# Minibinder mutations against a rodent TNF receptor family protein

The target is tumor necrosis factor receptor superfamily member 23-like, from the rodent group Castorimorpha. The site is a cysteine-rich surface made mostly of loops, bordered by a few strand residues.

Target sequence: MATTLLPALLLLTLLKMTTISESLSEQSPRLTDPESCSPKEYKSAGHCCELCPAGEYVGKPCVTPHTPGTCVKCGQGTFTNSANGLDSCCLCTTCRDDQEMVTNCSSTQNRVCQCQTGRFYQDLQDFEHCTPCSKCPKGKLVLRKCNATADTVCSLAAPNRRNWLWILSVVLTQLLWSSSLS

Starting binder sequence: MTLRELRREMQEELQQMEYHIRQLQEQVQDGNRNAEEMLQESQRQYRRQQRYYQRRLRRARAQ

Modelled complex:
């Protein structure tokens, strides 16, 4: 009788201590640090400011915390592609002499360049280049045409002239066989 | 374009890109997660421009 009551009391005590421990762990701070800004803010002069939207940058930071400052549109040839706290816009890429423009620079999007026709992009360790497309050697077929991102793919073997000659020899043998039976 | 003009163009563009990358690094450090993608892309673009200018300098010296 006493041996069954003692384990039950220990179990109840342990359950109560577990419950208290879980209650204490549920008291998480609602904000991390009062000095930390929310994900939609940036820190300026000791307080948090709202981000400027894509296509704009911070002209003047906010004076009143948790408000936007002055946001200014990116000038020509510059962009920001996400909400930000930058004091200037990023410079758009200029296409190289072996590239052509696919997408123009805008205030919200960088310029996108690709290799000119007849070339493909190659990103080697220290050599980013538009490389002229390969031509398949005589006797090999073009399996895939070159495009701006991948070179020509050639067949590994020439079209099989020996298979064609072998097929002809089989056909000729069949024809000769047919003639002698008749 | 002279070698001196090419070096000046390179220095101006790369310094401007370095400044923007530092600004993005500060924003990421301050908890602006929206700046992480911009930072990574800006760093890729910077490395690309470094290699581009190194090639142009090699070509200009060979002439």
């Amino acid at each position: 009788m006493a041996t069954t009551l003692l384990p039950a009391l220990l179990l109840l005590t342990l359950l109560k201590m577990t419950t208290i421990s879980e209650s204490l762990s549920e008291q998480s701070p609602r904000l991390t640090d009062p000095e930390s800004c929310s994900p939609k803010e940036y820190k300026s002069a000791g307080h948090c400011c709202e981000l400027c939207p894509a296509g704009e940058y911070v002209g003047k930071p906010c004076v009143t915390p948790h408000t936007p400052g002055t946001c200014v549109k990116c000038g020509q040839g510059t962009f920001t592609n996400s909400a930000n706290g930058l004091d200037s816009c990023c410079l758009c890429t200029t296409c190289r002499d072996d590239q052509e423009m696919v997408t123009n620079c805008s205030s919200t999007q960088n310029r996108v360049c690709q290799c000119q026709t007849g070339r493909f992009y190659q990103d080697l360790q220290d050599f980013e280049h538009c490389t002229p497309c390969s031509k398949c050697p005589k006797g090999k077929l073009v399996l895939r045409k070159c495009n701006a991102t991948a070179d020509t793919v050639c067949s590994l073997a020439a079209p099989n002239r020996r298979n064609w000659l072998w097929i002809l020899s089989v056909v000729l043998t069949q024809l000769l066989w047919s003639s002698s039976l008749s | 374009m002279t070698l001196r003009e090419l070096r000046r163009e390179m220095q101006e563009e790369l310094q401007q890109m370095e400044y923007h990358i530092r600004q993005l690094q500060e924003q990421v450090q301050d908890g602006n997660r929206n700046a992480e993608e911009m930072l990574q892309e800006s760093q890729r673009q910077y490395r690309r421009q470094q290699r581009y200018y190194q090639r142009r300098l090699r070509r200009a010296r060979a002439q």

The binder has 63 residues and approaches the site with two helices joined by a loop. All structures and binding outcomes here come from computational prediction, not measurement. Each variant is built on the running best, initially the starting design, and compared with it.

## 1. Positions 23 and 32

With Q to R at position 23 and N to I at position 32, predicted affinity falls. Binder Q23, in the first helix, originally hydrogen bonds to target D87, while N32, in the loop, grazes target E41, L51, N84 and G85. The variant has no reliable placement, and the two mutations cannot be separated here. Neither is kept.

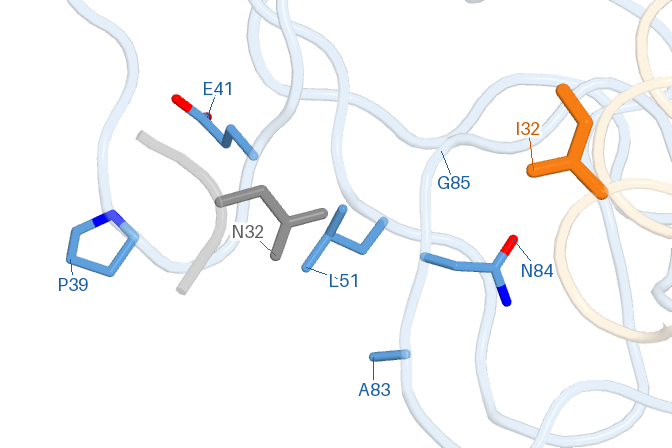
N to I at position 32, overlaid on the earlier pose near target E41, L51, N84 and G85, with the old side chain gray, the new one orange and target residues blue. The close-ups each come from a single predicted structure, whose polar contacts are dashed; the text counts only contacts that most of the models share.

## 2. Position 32

N to I at position 32 is made alone, and predicted affinity decreases. The light contacts of asparagine give way to an uncertain binding mode. A branched hydrophobic residue may suit the binder's loop poorly, even where the original barely meets the target. N32 stays.

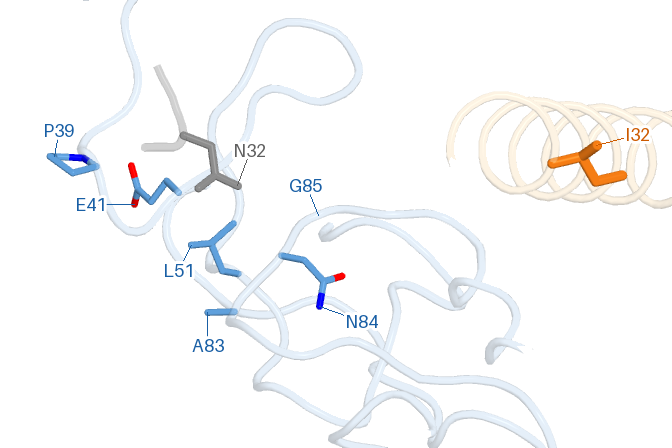
N to I at position 32, overlaid on the earlier pose beside target P39, E41 and L51.

## 3. Positions 13 and 32

Combining E to H at position 13 with N to I at position 32 makes predicted affinity fall. Binder E13, in the first helix, only brushes target L91 beforehand, and no dependable pose emerges afterward. Isoleucine is unfavorable by itself, so this says little about histidine. Both are dropped.

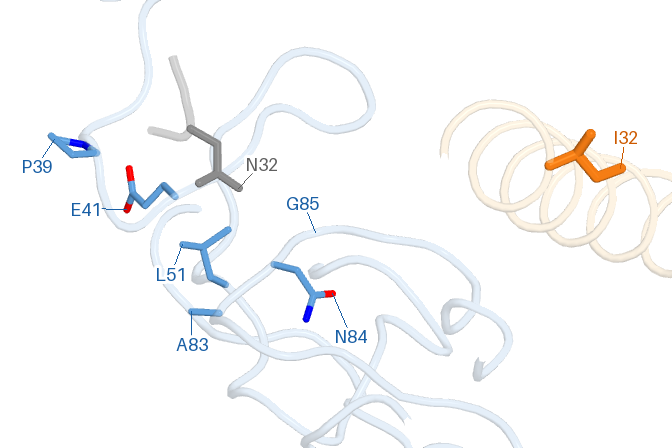
N to I at position 32, superimposed on the earlier pose near target A83, N84 and G85.

## 4. Position 13

E to Q at position 13 leaves predicted affinity about the same. Either side chain just reaches target L91, and elsewhere binder Q23 gains packing against target L86. The negative charge seems to matter little here, and the running best is unchanged.

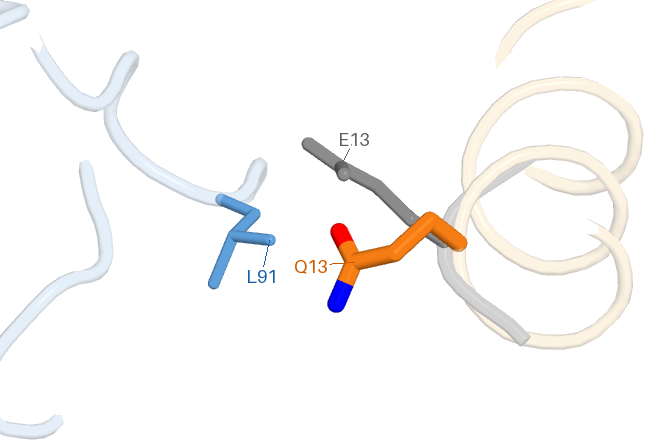
E to Q at position 13, beside target L91.

## 5. Position 32

Predicted affinity decreases with N to M at position 32. As with isoleucine, the loop's glancing contacts are replaced by an unresolved placement. Methionine is unbranched, so the loss of a small polar side chain is a likelier shared cause than branching. The mutation is discarded.

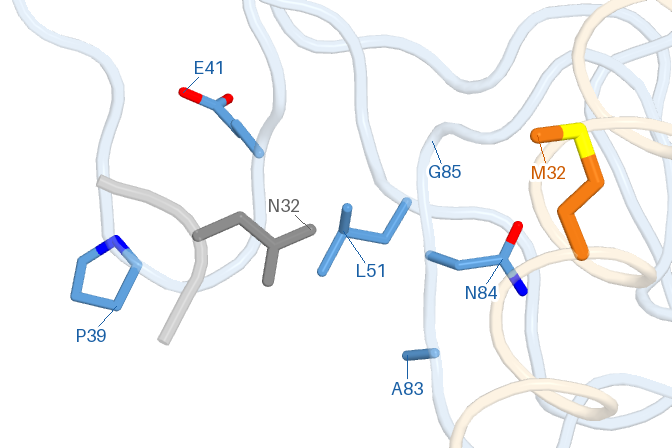
N to M at position 32, overlaid on the earlier pose near target E41, L51 and N84.

## 6. Position 52

After Y to Q at position 52, predicted affinity holds roughly steady. In the second helix, tyrosine packs against target R96, whereas glutamine meets both R96 and E128. Meanwhile, binder H20 loses its hydrogen bond to the target C89 backbone, and binder R51 stops packing on E128. Gains and losses may cancel. Y52 remains.

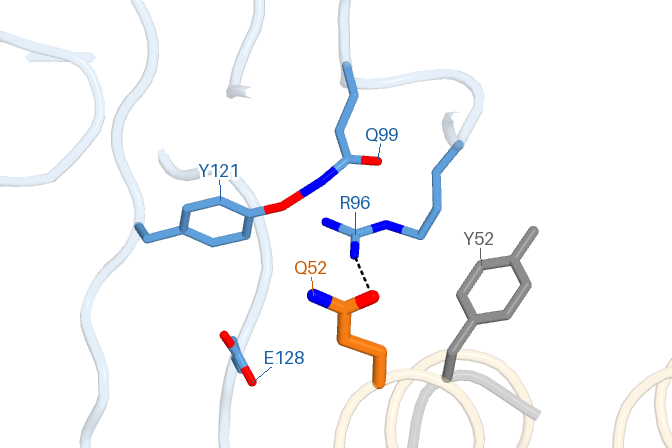
Y to Q at position 52, with target R96 and E128.

## 7. Position 38

M to E at position 38 causes predicted affinity to fall. Binder M38, in the second helix, rests against target T80 and L86, but the glutamate variant cannot be placed with confidence. A charge is plausibly a poor substitute for methionine on this partly nonpolar patch. It is not retained.

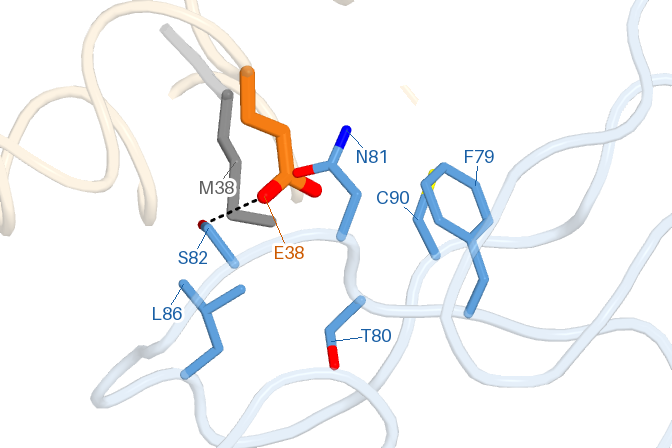
M to E at position 38, near target T80, S82 and L86.

## 8. Position 45

For Q to L at position 45, predicted affinity is little changed. The glutamine, in the second helix, lightly touches target L91, T93 and N110. The leucine variant's pose is uncertain, which makes the tie doubtful and leaves no contacts to explain it. The running best stands.

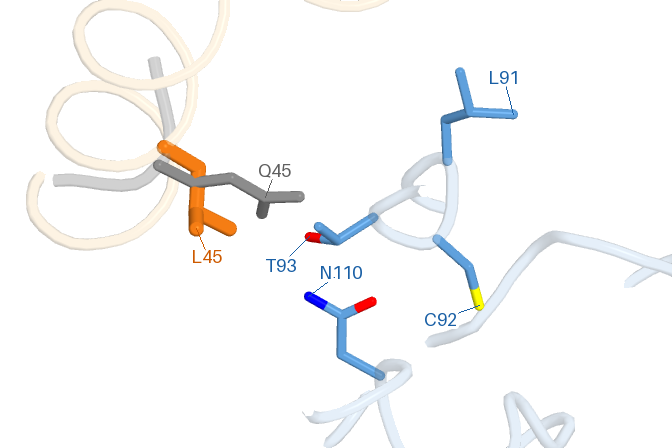
Q to L at position 45, near target L91, T93 and N110.

## 9. Positions 27 and 38

Q to Y at position 27 comes with M to P at position 38, and predicted affinity decreases. Before the change, binder Q27 in the first helix lies against target G85, and M38 against T80 and L86. The variant yields no trustworthy arrangement. Proline could disrupt the second helix, or tyrosine could crowd the target loop, but neither is isolated. Both are set aside.

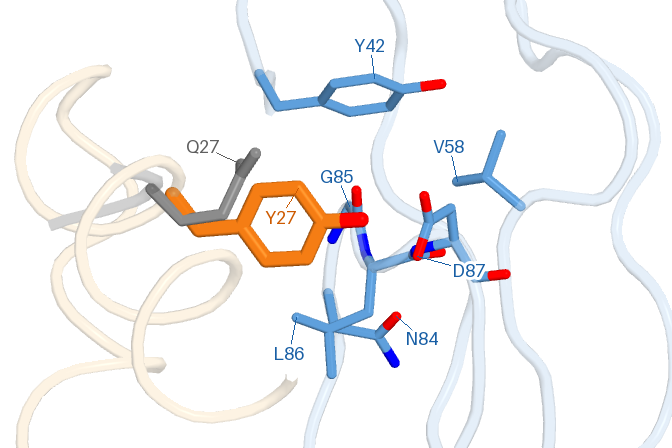
Q to Y at position 27, laid over the earlier pose near target N84, G85 and L86.

## 10. Position 38

Predicted affinity falls with M to L at position 38. Leucine preserves the nonpolar character of the residue facing target T80 and L86, yet the binding mode becomes uncertain. Taken with the glutamate variant, this suggests that methionine's slender, flexible shape matters as well as its hydrophobicity. M38 stays.

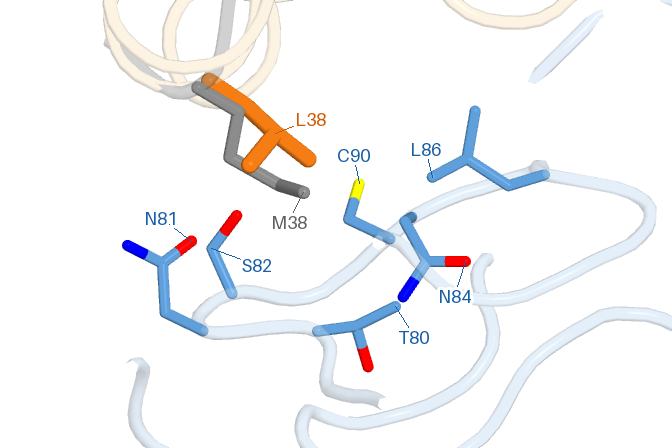
M to L at position 38, near target T80, N84 and L86.

## 11. Positions 20 and 45

With H to Y at position 20 and Q to D at position 45, predicted affinity rises. Binder H20, in the first helix, packs on target S88 and C90 and hydrogen bonds to S88 and the C89 backbone. Tyrosine gives up those bonds but spreads across L86, S88, C89 and C90. D45 still grazes target T93 and N110 but no longer L91, and binder R55 loses packing on target F127.

Broader aromatic packing is a plausible source of the gain, though neither mutation is tested alone. Both enter the running best.

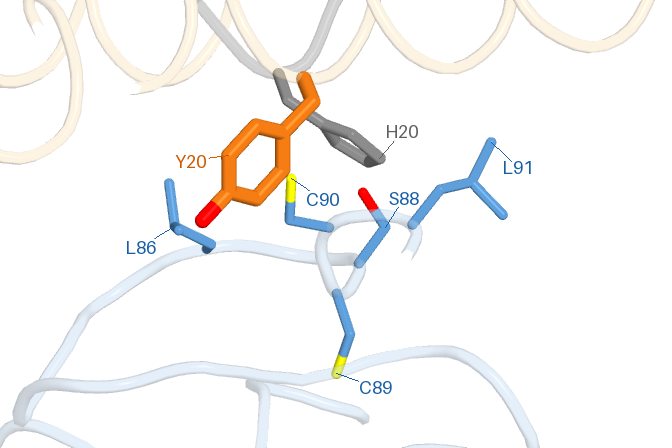
H to Y at position 20, with target L86, S88, C89 and C90.

## 12. Position 52

Y to S at position 52 makes no appreciable difference to predicted affinity. Packing against target R96 shrinks to faint contact with R96 and E128. Since glutamine is also tolerated, the ring appears to contribute little at this stage. Serine is not adopted.

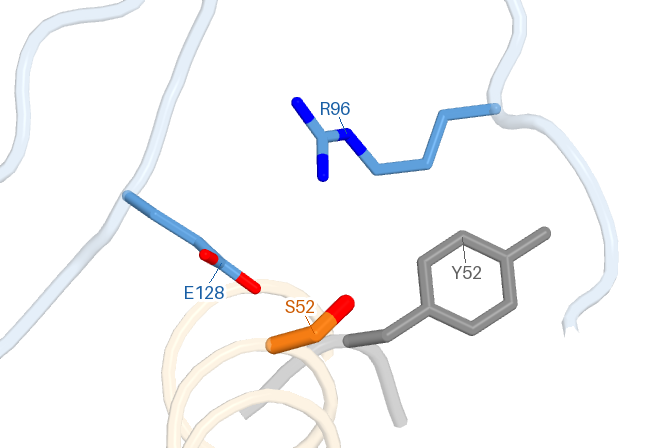
Y to S at position 52, near target R96 and E128.

## 13. Position 13

E to Q at position 13, now on the updated running best, again leaves predicted affinity about level. Glutamate packs on target L91 in this background, and glutamine does likewise. Removing the charge brings no new interaction, and E13 is retained.

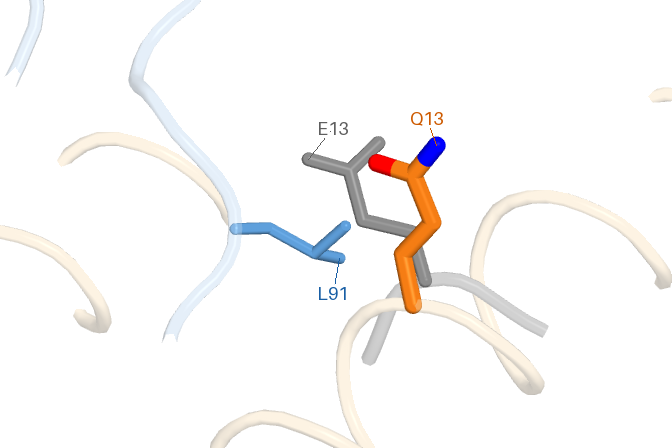
E to Q at position 13, next to target L91.

## 14. Position 48

Predicted affinity is essentially unchanged by R to K at position 48. This second-helix arginine forms a salt bridge with target E128 in the starting design, but only skims it in the running best. Lysine packs on E128, while binder E13 loses packing on target L91 and binder Y20 on target S88. These shifts may offset each other, and lysine is not kept.

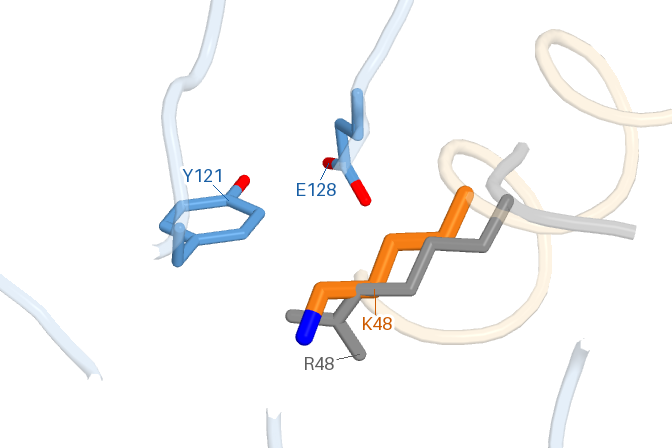
R to K at position 48, near target Y121 and E128.

## 15. Position 23

On changing Q to S at position 23, predicted affinity decreases. Glutamine packs against target D87 and hydrogen bonds to both its side chain and its backbone. The serine variant has no well-defined pose. Serine is probably too short to reproduce the amide's interactions, so Q23 stays.

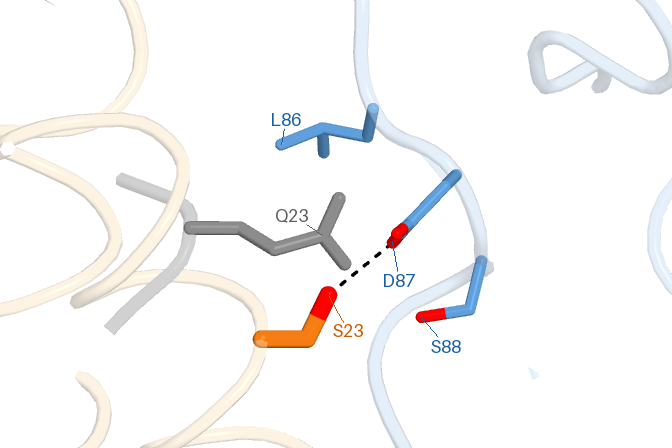
Q to S at position 23, beside target L86, D87 and S88.

## 16. Position 32

N to F at position 32 makes predicted affinity fall. Asparagine now only brushes target L51, whereas phenylalanine packs on L51 and N84, and binder R55 regains target F127. The added contacts do not explain the decline. Like isoleucine and methionine, phenylalanine may disfavor a loop shape that asparagine supports. It is dropped.

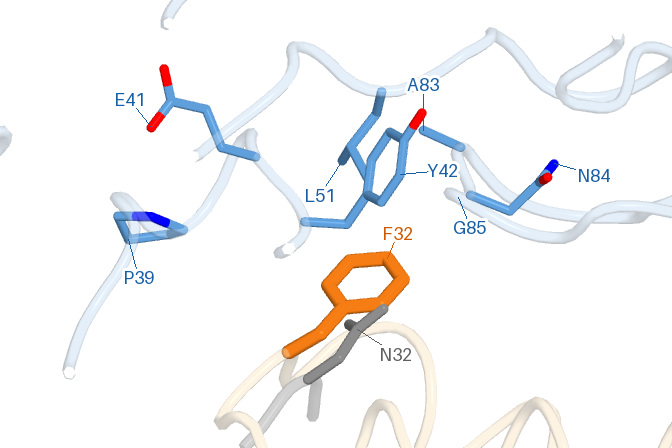
N to F at position 32, with target Y42, L51 and N84.

## 17. Position 48

With R to H at position 48, predicted affinity increases sharply. Arginine's marginal contact with target E128 is replaced by packing on target T93 and a hydrogen bond to the T94 backbone. Binder D45 also settles against T93. The compact ring seems to fit this threonine stretch in a way that the longer arginine and lysine do not. H48 joins the running best.

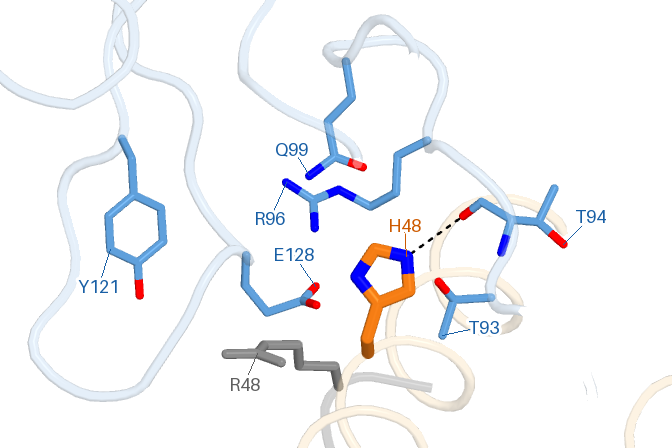
R to H at position 48, with target T93, T94 and E128.

## 18. Position 13

E to H at position 13 is made alone, and predicted affinity rises. Histidine keeps the packing on target L91 and adds a hydrogen bond to the C92 backbone, which neither glutamate nor glutamine makes. One helical turn away, binder Q16 gains packing on target C90 and hydrogen bonds to the C89 and L91 backbones.

Histidine may help seat the first helix along this exposed main chain. Its earlier pairing with I32 could have masked the benefit, although the background also differed. H13 is carried forward.

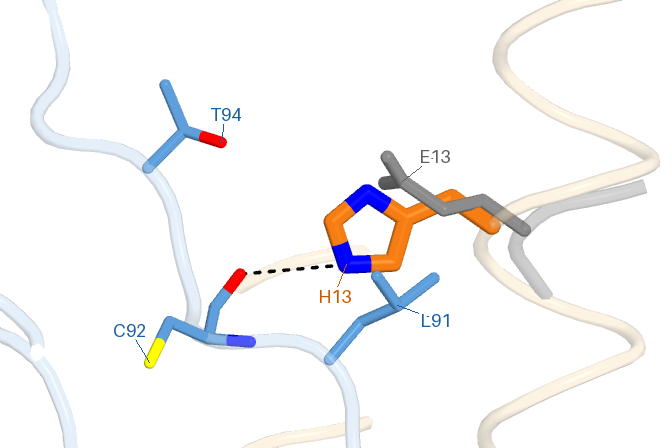
E to H at position 13, with target L91, C92 and T94.

## What the predictions favor

The best design overall is variant 18, which carries H13, Y20, D45 and H48. Its predicted affinity is far higher than that of the starting design, and its interface is modelled with confidence.

Final binder sequence: MTLRELRREMQEHLQQMEYYIRQLQEQVQDGNRNAEEMLQESQRDYRHQQRYYQRRLRRARAQ

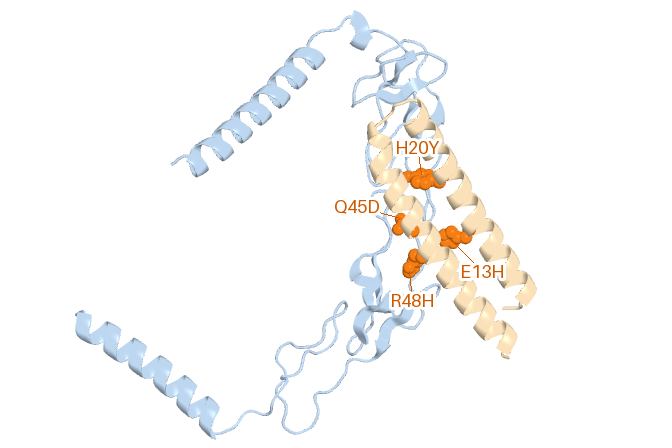
The final complex, with the target pale blue, the binder pale orange and side chains that differ from the start shown as orange spheres.

The predictions favor a binder that follows the target from G85 to T94, combining packing with hydrogen bonds to the backbone. On the first helix, this means histidine at 13 against target L91 and C92, glutamine at 16 along C89 to L91, and a long amide at 23 for D87. Tyrosine at 20 covers target L86 and S88 to C90, though its benefit is seen only together with D45.

On the second helix, histidine at 48 against target T93 and T94 gives the largest predicted gain, with binder D45 and Q49 making polar contacts nearby. Methionine is preferred at 38, where it finally packs on target S82 and N84. Binder R55 forms salt bridges with target D97 and D98, and R59 with D97, but neither position is varied. Position 52 tolerates smaller polar residues in the backgrounds tried.

The predictions disfavor replacing binder N32 with larger hydrophobic residues, shortening Q23 to serine, and exchanging M38 for glutamate or leucine. Long basic side chains at 48 fare less well than histidine, even with target E128 within reach.